Editing an antibody against Coxiella burnetii GlpE

The target was the thiosulfate sulfurtransferase GlpE from Coxiella burnetii: MMYKQISHLEAWELVKKRDIVIADVRDQDSYEEEHIANALHLSMAKLQEYSEKADKEKPVLVYCYHGISSQSVAQHLVEQGFKEVYSLIGGFETWKAHHPTSDANKN

The starting binder was an antibody Fv with heavy and light variable domains: VH: EVQLVQSGAEVKKPGSSVKVSCKASGGTFSEGGISWVRQAPGQGLEWMGVIMQILGFKNYAQKFQGRVTITADESTSTAYMELSSLRSEDTAVYYCARARGFSYYLAYWGQGTLVTVSS VL: NFMLTQPHSVSESPGKTVTISCTRSSGNKGKFVAQWYQQRPGSAPTTVIYETDKRASGVPDRFSGSIDSSSNSASLTISGLKTEDEADYYCQSIDTITSGYVFGGGTKLTVL

A model of the two together, with the target as the first chain:
Amino acid sequence: MMYKQISHLEAWELVKKRDIVIADVRDQDSYEEEHIANALHLSMAKLQEYSEKADKEKPVLVYCYHGISSQSVAQHLVEQGFKEVYSLIGGFETWKAHHPTSDANKN
Amino acid sequence: EVQLVQSGAEVKKPGSSVKVSCKASGGTFSEGGISWVRQAPGQGLEWMGVIMQILGFKNYAQKFQGRVTITADESTSTAYMELSSLRSEDTAVYYCARARGFSYYLAYWGQGTLVTVSS
Amino acid sequence: NFMLTQPHSVSESPGKTVTISCTRSSGNKGKFVAQWYQQRPGSAPTTVIYETDKRASGVPDRFSGSIDSSSNSASLTISGLKTEDEADYYCQSIDTITSGYVFGGGTKLTVL
Repeated sequence: MMYKQISHLEAWELVKKRDIVIADVRDQDSYEEEHIANALHLSMAKLQEYSEKADKEKPVLVYCYHGISSQSVAQHLVEQGFKEVYSLIGGFETWKAHHPTSDANKN
Repeated sequence: EVQLVQSGAEVKKPGSSVKVSCKASGGTFSEGGISWVRQAPGQGLEWMGVIMQILGFKNYAQKFQGRVTITADESTSTAYMELSSLRSEDTAVYYCARARGFSYYLAYWGQGTLVTVSS
Repeated sequence: NFMLTQPHSVSESPGKTVTISCTRSSGNKGKFVAQWYQQRPGSAPTTVIYETDKRASGVPDRFSGSIDSSSNSASLTISGLKTEDEADYYCQSIDTITSGYVFGGGTKLTVL
């Protein structure tokens, strides 16, 4: 099974239309500063528990800063049985220029 | 705060092997990939390989493929790098370094281990 | 082959600004993301810049990083140079094909 890489435009359509998990795999300080609206922080320390307990039928959008390391995490989730996994092309750096974030002043 | 403490300096003969340890403290051992980077006297930094234990992932630089083995023991919070078939040009300081989370930057560095290969 | 090329040395006077370049070899595709490390003589490297333009904790704001995609080059800029900035500086990135870490050859900064 394979994850899919999607553009920020495709990701925005998914977020608007679907009940999905948005997983931020950047460091904690970066997540706390600003992240995709409603994203959860998925640290390496939390990954095993998430993989064991999460609803694997629910879509997951994984993102990092630039869309590189999120691909490795997305592949790992597919290997753990997640049915629908996406990696965001361009990461948070691309998203924050176009779509809602935790910074309410940008909405 | 993550601290990485490496085993002491070693003197080795050509053709032998060396195994350097890197013990992590002050944070979760598995909360980042552990890389090994070496530096020959007067030279730059050279990446040897990485282990990301949680992802079940190892990757070695092609130059060291077949000679390097990187392992980790989570129960002791220790990573190891073993380099076999040593040559004089393997004389270097060997660093372990840990990334923060899934990032590709090496946030925490060990103190270095000098390995001298001489006949 | 994925390579990062840095000048061997740069020098500049205290109070001035220096820029250290790091050029990624041709034929690579994908976004160029660079890290920068400082190494003083006899010491392990320490992180200065990560994810192209983020300063590591405790690094003064006179250190900055950037990428110029058109020239396939990363830069570390140090303004208001101080003698304590004298060190070797290494850029580092990831080869997205091999997932291997790549270091530049290093740049010796002298503050005269």

The site combined helices with neighbouring loops. In the starting model, heavy Phe102 lay against target Val25, Ser43, Met44, Leu47 and Val73, a largely hydrophobic patch, while the light chain covered target Tyr65, His66 and Ile68. Binder residues are labelled heavy or light, and numbering is sequential along each chain.

Every complex was modelled, so structures and outcomes alike are predictions, not measurements. Each variant was built on and compared with the template, the best design up to that point.

Heavy Glu31Val/Phe102Trp ranked level with the start, which remained the template. The antibody, however, adopted a different pose. In CDR-H3, the tryptophan rested on target Ile89, away from the hydrophobic patch, and heavy position 31 in CDR-H1 went from grazing target Met44 and Ala45 to grazing Gln5, Glu10 and Ile89. The larger ring may not have fitted the original site, though either edit could have contributed to the move.

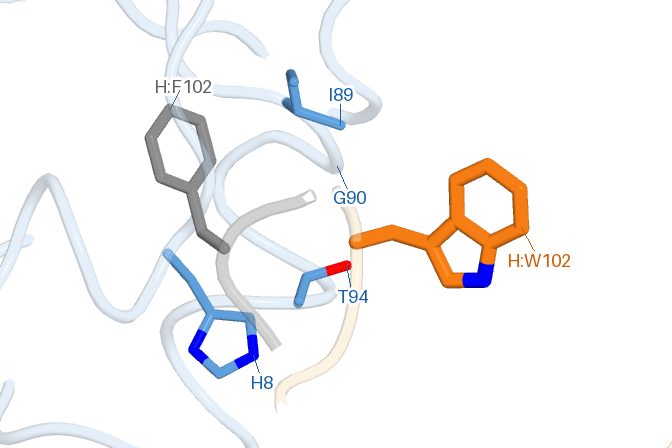
Heavy Phe102Trp is shown with the old binder laid onto the new pose, the old side chain in gray, the new in orange, and target His8, Ile89, Gly90 and Thr94 in blue. Throughout, dashed lines are the polar contacts of just the one model drawn; the text follows the consensus of the predictions, so the two can differ.

Light Gly30Gln gave a predicted gain and became the template. Neither residue made a steady target contact from this CDR-L1 position, so the contacts did not explain the result. Replacing glycine restricts the backbone, but any benefit to the loop's shape was conjecture.

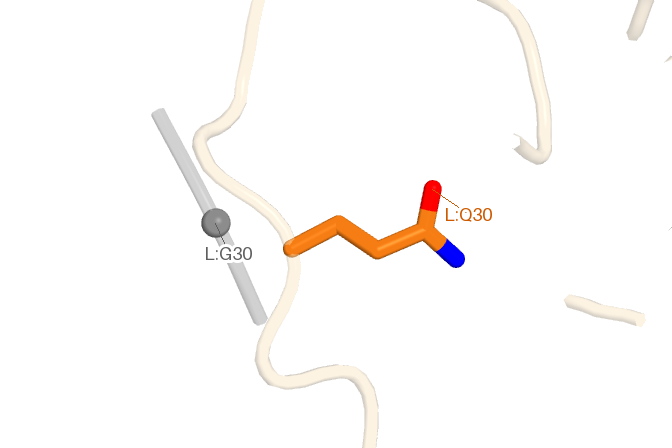
Light Gly30Gln is shown with no target residue close enough to draw.

Heavy Phe102Ile with light Val33Tyr ranked far worse and was dropped. The phenylalanine had covered the hydrophobic patch, and the CDR-L1 valine had touched target His66, but the variant could not be placed reliably on the target. Losing the flat ring, crowding the histidine, or both might have been responsible.

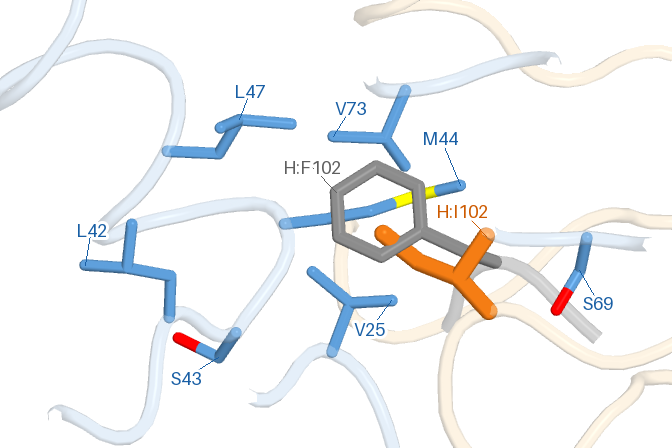
Heavy Phe102Ile is shown among target Val25, Ser43, Met44, Leu47 and Val73.

Heavy Ile54Val with light Lys54Arg ranked better, and both edits were carried forward. In CDR-H2, the smaller valine kept the contact with target Met44. In CDR-L2, arginine, like lysine, lay against target Tyr65 and formed a salt bridge with Glu93, although it also approached the positively charged target Arg26. These similar contacts offered no clear reason for the gain, and neither edit could be credited alone.

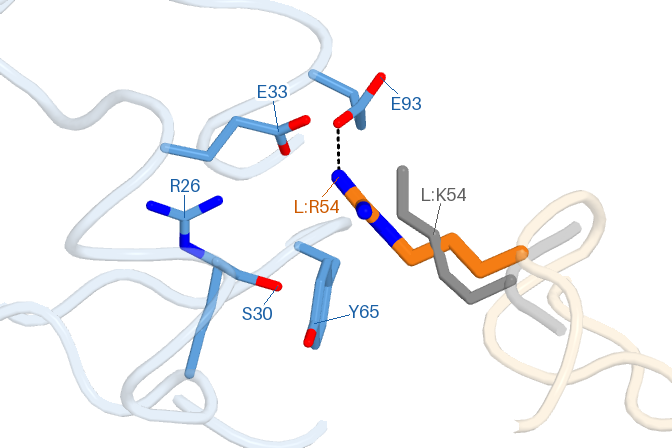
Light Lys54Arg is shown with target Arg26, Ser30, Glu33, Tyr65 and Glu93.

Light Tyr50Asn left the ranking essentially unchanged and was not kept. This framework tyrosine had only brushed target Asp27 and Tyr65, and asparagine made no lasting contact, suggesting that the ring contributed little. Elsewhere, polar contacts were traded: heavy Tyr104 lost a hydrogen bond to target Ser72, for example, while light Arg54 gained one to target Tyr65.

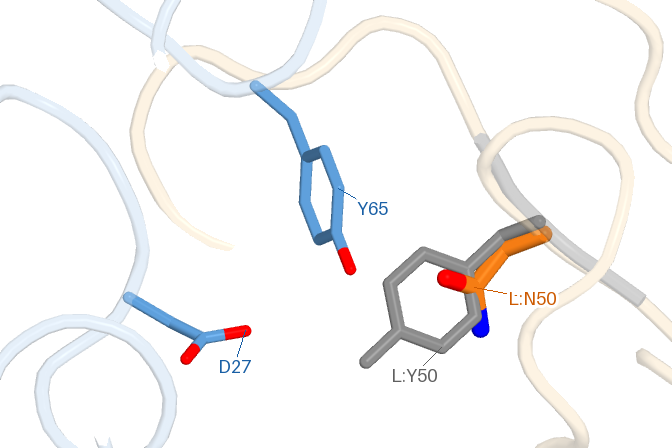
Light Tyr50Asn is shown beside target Asp27 and Tyr65.

Light Ser99Phe brought a predicted gain and joined the template. The CDR-L3 serine had no consistent partner, whereas phenylalanine reached target Gln71. Glutamine is polar, but its methylene groups and flat amide offer a surface for a ring, so the added packing plausibly helped. Light Arg54 meanwhile lost its salt bridge with target Glu93.

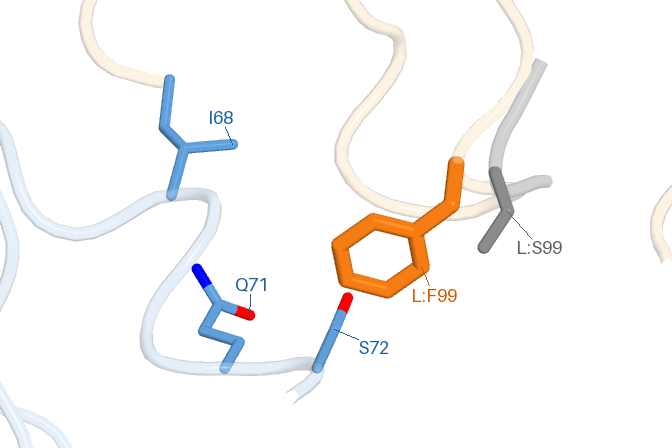
Light Ser99Phe is shown with target Ile68, Gln71 and Ser72.

Light Lys31His/Thr96Tyr produced a predicted loss, so the template stood. Histidine in CDR-L1 still touched target His66 but lacked the lysine's hydrogen bond, and tyrosine in CDR-L3 met target Ile68 as threonine had. Light Arg54 also gave up the template's bonds to target Ser30 and Glu33, returning to Glu93 and the vicinity of Arg26, and heavy Arg100 came off target Asp27. The cost may have lain in this wider rearrangement and could not be assigned to one edit.

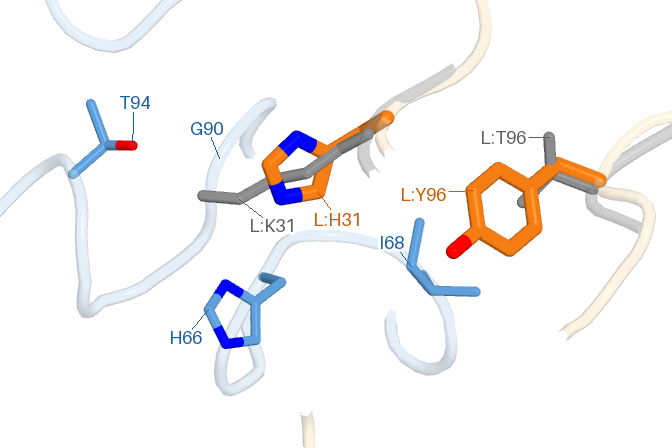
Light Lys31His/Thr96Tyr is shown with target His66, Ile68, Gly90 and Thr94.

Heavy Phe102Tyr ranked about the same and was not adopted. Tyrosine preserved the ring's packing on the hydrophobic patch and added hydrogen bonds to the backbone of target Leu42, Ser43 and Met44. A buried hydroxyl must give up its bonds to water, which may have cancelled the benefit. Contacts also disappeared elsewhere, including the hydrogen bond from light Lys31 to target His66.

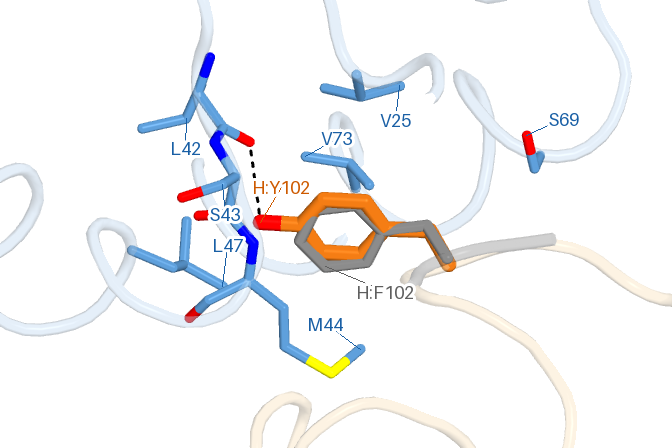
Heavy Phe102Tyr is shown among target Val25, Leu42, Ser43, Met44, Leu47 and Val73.

Heavy Phe57Arg with light Lys31Pro ranked better and became the template. In CDR-H2, phenylalanine had made no steady contact, while arginine formed a salt bridge with target Glu79 and a hydrogen bond to the backbone of Ser72. Its long, positively charged side chain suited that polar helix face. Proline gave up the lysine's contacts with target His66 but may have stiffened CDR-L1. Either edit, or both, could have supplied the gain.

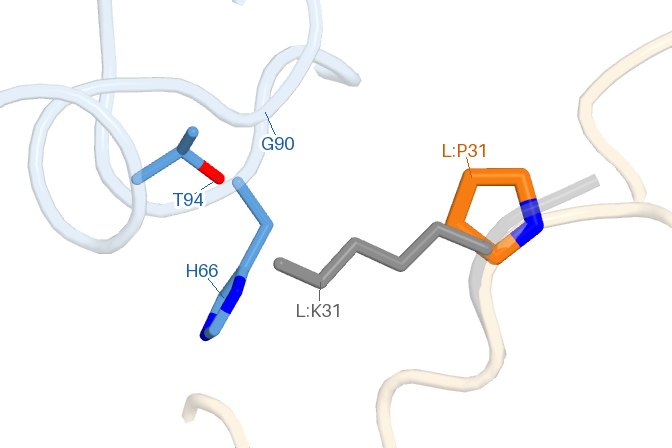
Light Lys31Pro is shown with target His66, Gly90 and Thr94.

Light Ile94Phe yielded a slight predicted gain and was retained. The CDR-L3 isoleucine had touched target Ile68, yet phenylalanine had no stable contact. Light Pro31 now settled against Ile68, while light Thr96 left it and light Phe99 left target Gln71. The benefit was perhaps an indirect effect of how the loops sat together.

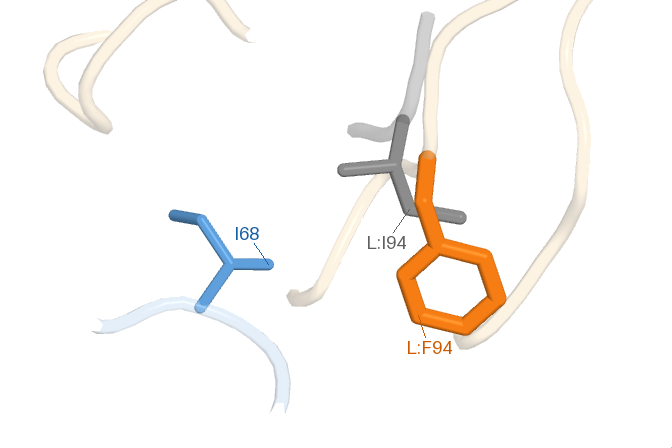
Light Ile94Phe is shown with target Ile68.

Light Arg54Met ranked worse, and arginine stayed. Methionine still lay against target Tyr65 but could not reproduce the hydrogen bond to Ser30 or the salt bridge with Glu33. Heavy Arg100 also lost its contact with target Asp27. As a single edit, this suggested that packing alone was insufficient here and that a charged, hydrogen-bonding tip mattered.

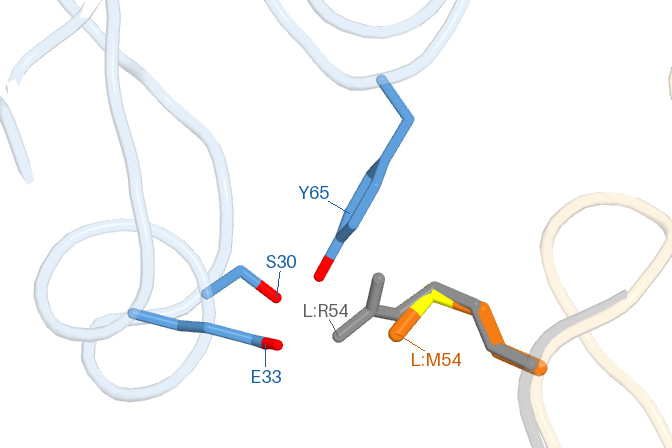
Light Arg54Met is shown with target Ser30, Glu33 and Tyr65.

Light Gln30Gly made no appreciable difference to the ranking, and the template kept glutamine. That side chain only skimmed target Ile68, and glycine made no steady contact. Undoing an earlier gain thus cost little, possibly because the neighbouring light Pro31 now constrained the loop. An edit's value can depend on what surrounds it.

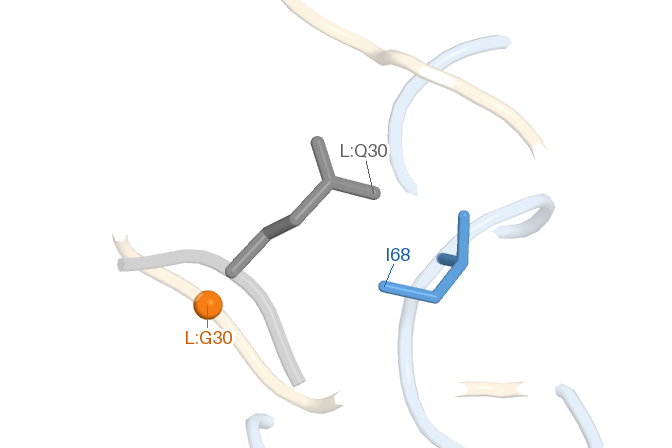
Light Gln30Gly is shown near target Ile68.

Heavy Arg57Ser with light Glu51Trp caused a large predicted loss and was discarded. The short serine lost the arginine's contacts with target Ser72 and Glu79. In CDR-L2, tryptophan still rested on target Tyr65 and His66, but the backbone hydrogen bond between light position 51 and His66 was gone. Several other contacts also lapsed, and extra ones from heavy Leu55 apparently did not compensate. The two edits' effects could not be separated.

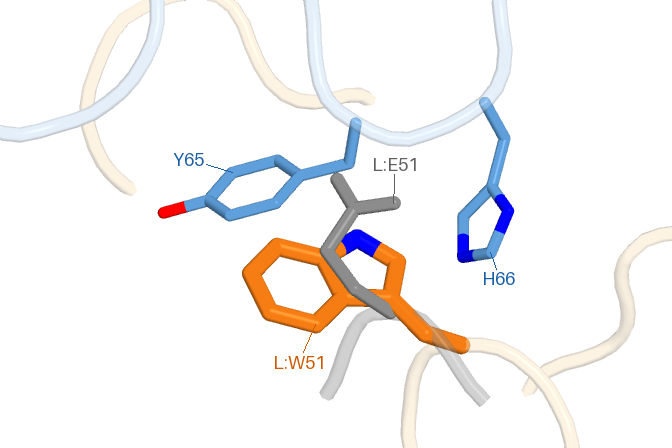
Light Glu51Trp is shown beside target Tyr65 and His66.

Heavy Glu31Phe ranked on a par with the template and was set aside. The ring lay against target Met44 and Ala45, which glutamate had scarcely reached, a reasonable hydrophobic match. Shifts elsewhere may have offset it, since light Glu51 rearranged its contacts with target His66 and heavy Arg57 lost a hydrogen bond to target Ser72.

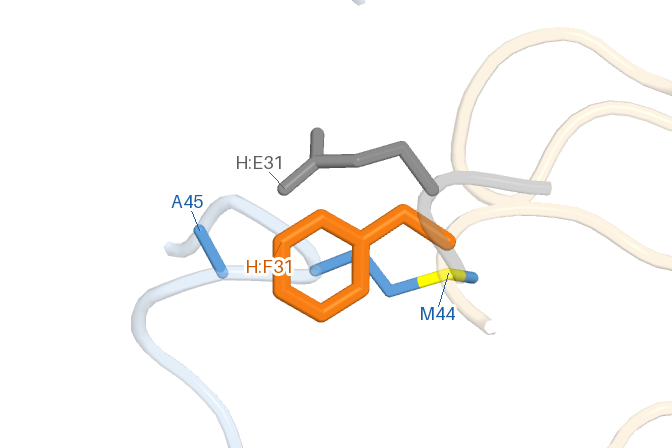
Heavy Glu31Phe is shown with target Met44 and Ala45.

Heavy Arg100Tyr with light Glu51Val ranked far worse, leaving the template in place. Tyrosine in CDR-H3 still touched target Asp27 but removed a positive charge beside that acid. Valine kept contact with target Tyr65 while losing both the packing and the backbone hydrogen bond with His66. Either change could have been costly.

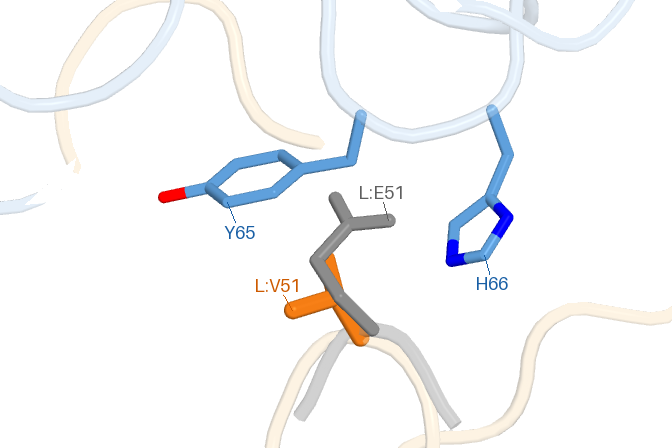
Light Glu51Val is shown with target Tyr65 and His66.

Heavy Val54Ile/Arg57Phe led to a large predicted loss and was not carried forward. Both edits restored starting residues in CDR-H2. Isoleucine touched target Met44 but not Leu47, which valine by now also reached, and phenylalanine replaced none of the arginine's contacts with target Ser72 and Glu79. This supported the template's pair of residues without showing which mattered more.

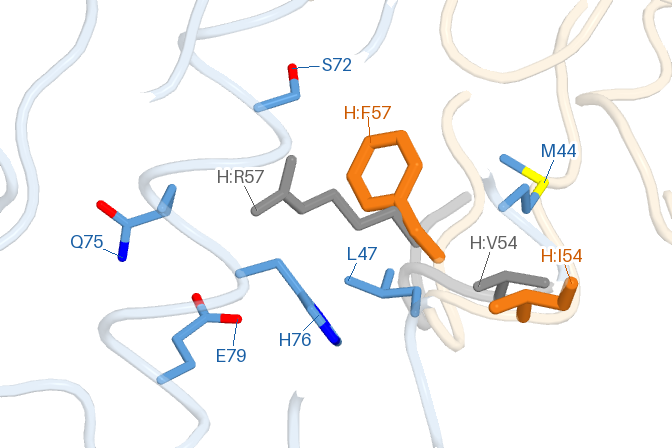
Heavy Val54Ile/Arg57Phe is shown with target Met44, Leu47, Ser72, Gln75, His76 and Glu79.

Heavy Arg57Leu came out roughly even with the template, which kept arginine. Leucine only grazed target Ser72 and formed no salt bridge, although heavy Met52 gained a contact with target Met44. The arginine's polar bonds therefore appeared dispensable, however convincing they looked. Their absence alone was unlikely to explain the large losses in the paired variants carrying serine or phenylalanine here.

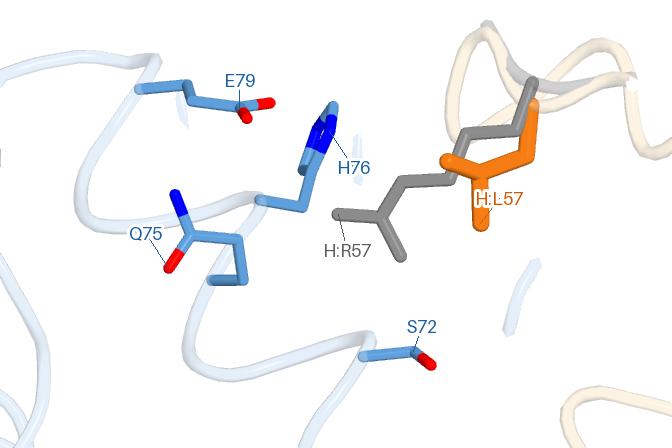
Heavy Arg57Leu is shown with target Ser72, Gln75, His76 and Glu79.

Heavy Arg57Asn with light Glu51Thr ranked far worse and was rejected. No reliable pose emerged, so nothing could be said about what replaced the contacts with target Ser72, Glu79, Tyr65 and His66. Every variant lacking light Glu51 had suffered a large loss, which pointed to that glutamate, although each also carried a heavy-chain edit.

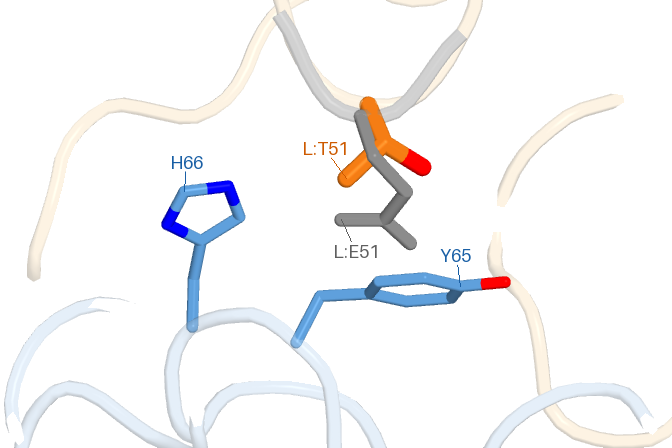
Light Glu51Thr is shown with target Tyr65 and His66.

The best design overall was the template established by light Ile94Phe: VH: EVQLVQSGAEVKKPGSSVKVSCKASGGTFSEGGISWVRQAPGQGLEWMGVIMQVLGRKNYAQKFQGRVTITADESTSTAYMELSSLRSEDTAVYYCARARGFSYYLAYWGQGTLVTVSS VL: NFMLTQPHSVSESPGKTVTISCTRSSGNKQPFVAQWYQQRPGSAPTTVIYETDRRASGVPDRFSGSIDSSSNSASLTISGLKTEDEADYYCQSFDTITFGYVFGGGTKLTVL

It carried heavy Ile54Val/Phe57Arg and light Gly30Gln/Lys31Pro/Lys54Arg/Ile94Phe/Ser99Phe. It ranked far better than the start, and its interface was predicted with confidence.

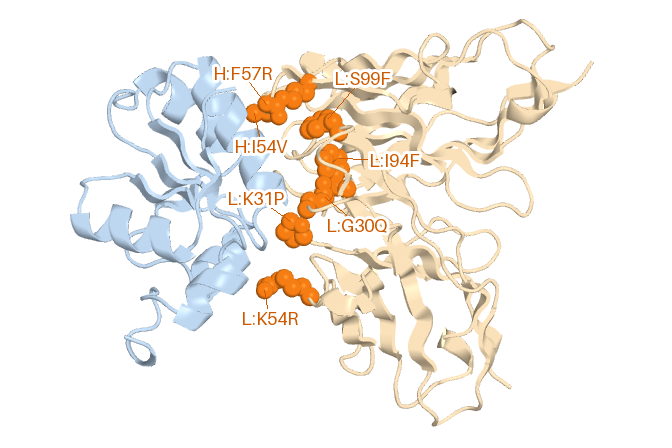
The final complex is shown with the target in pale blue, the binder in pale orange, and side chains that differ from the start as orange spheres.

Against this target, the predictions favored phenylalanine or tyrosine at heavy 102, covering the patch around target Val25, Met44, Leu47 and Val73. Aliphatic residues accompanied it, with heavy Val54 on target Met44 and Leu47 and heavy Leu55 on target His76. Heavy Arg100 met target Asp27, heavy Tyr104 engaged target Ile68, Ser69 and Ser72, and light Val33 touched target His66, though none of these supporting residues was tested alone. Heavy 57 accepted either arginine, reaching target Ser72 and Glu79, or leucine.

On the light chain, the predictions favored arginine over methionine at 54, near target Ser30, Glu33 and Tyr65, and, less directly, glutamate at 51 against target Tyr65 and His66. Light Pro31 rested on target Ile68, and phenylalanines at light 94 and 99 each helped when introduced, despite having no steady contact in the final model. The changes to avoid were removing the charge at light 54 and, on the evidence of paired edits only, replacing light Glu51, restoring heavy Ile54 and Phe57 together, or combining a branched aliphatic residue at heavy 102 with a bulky ring at light 33.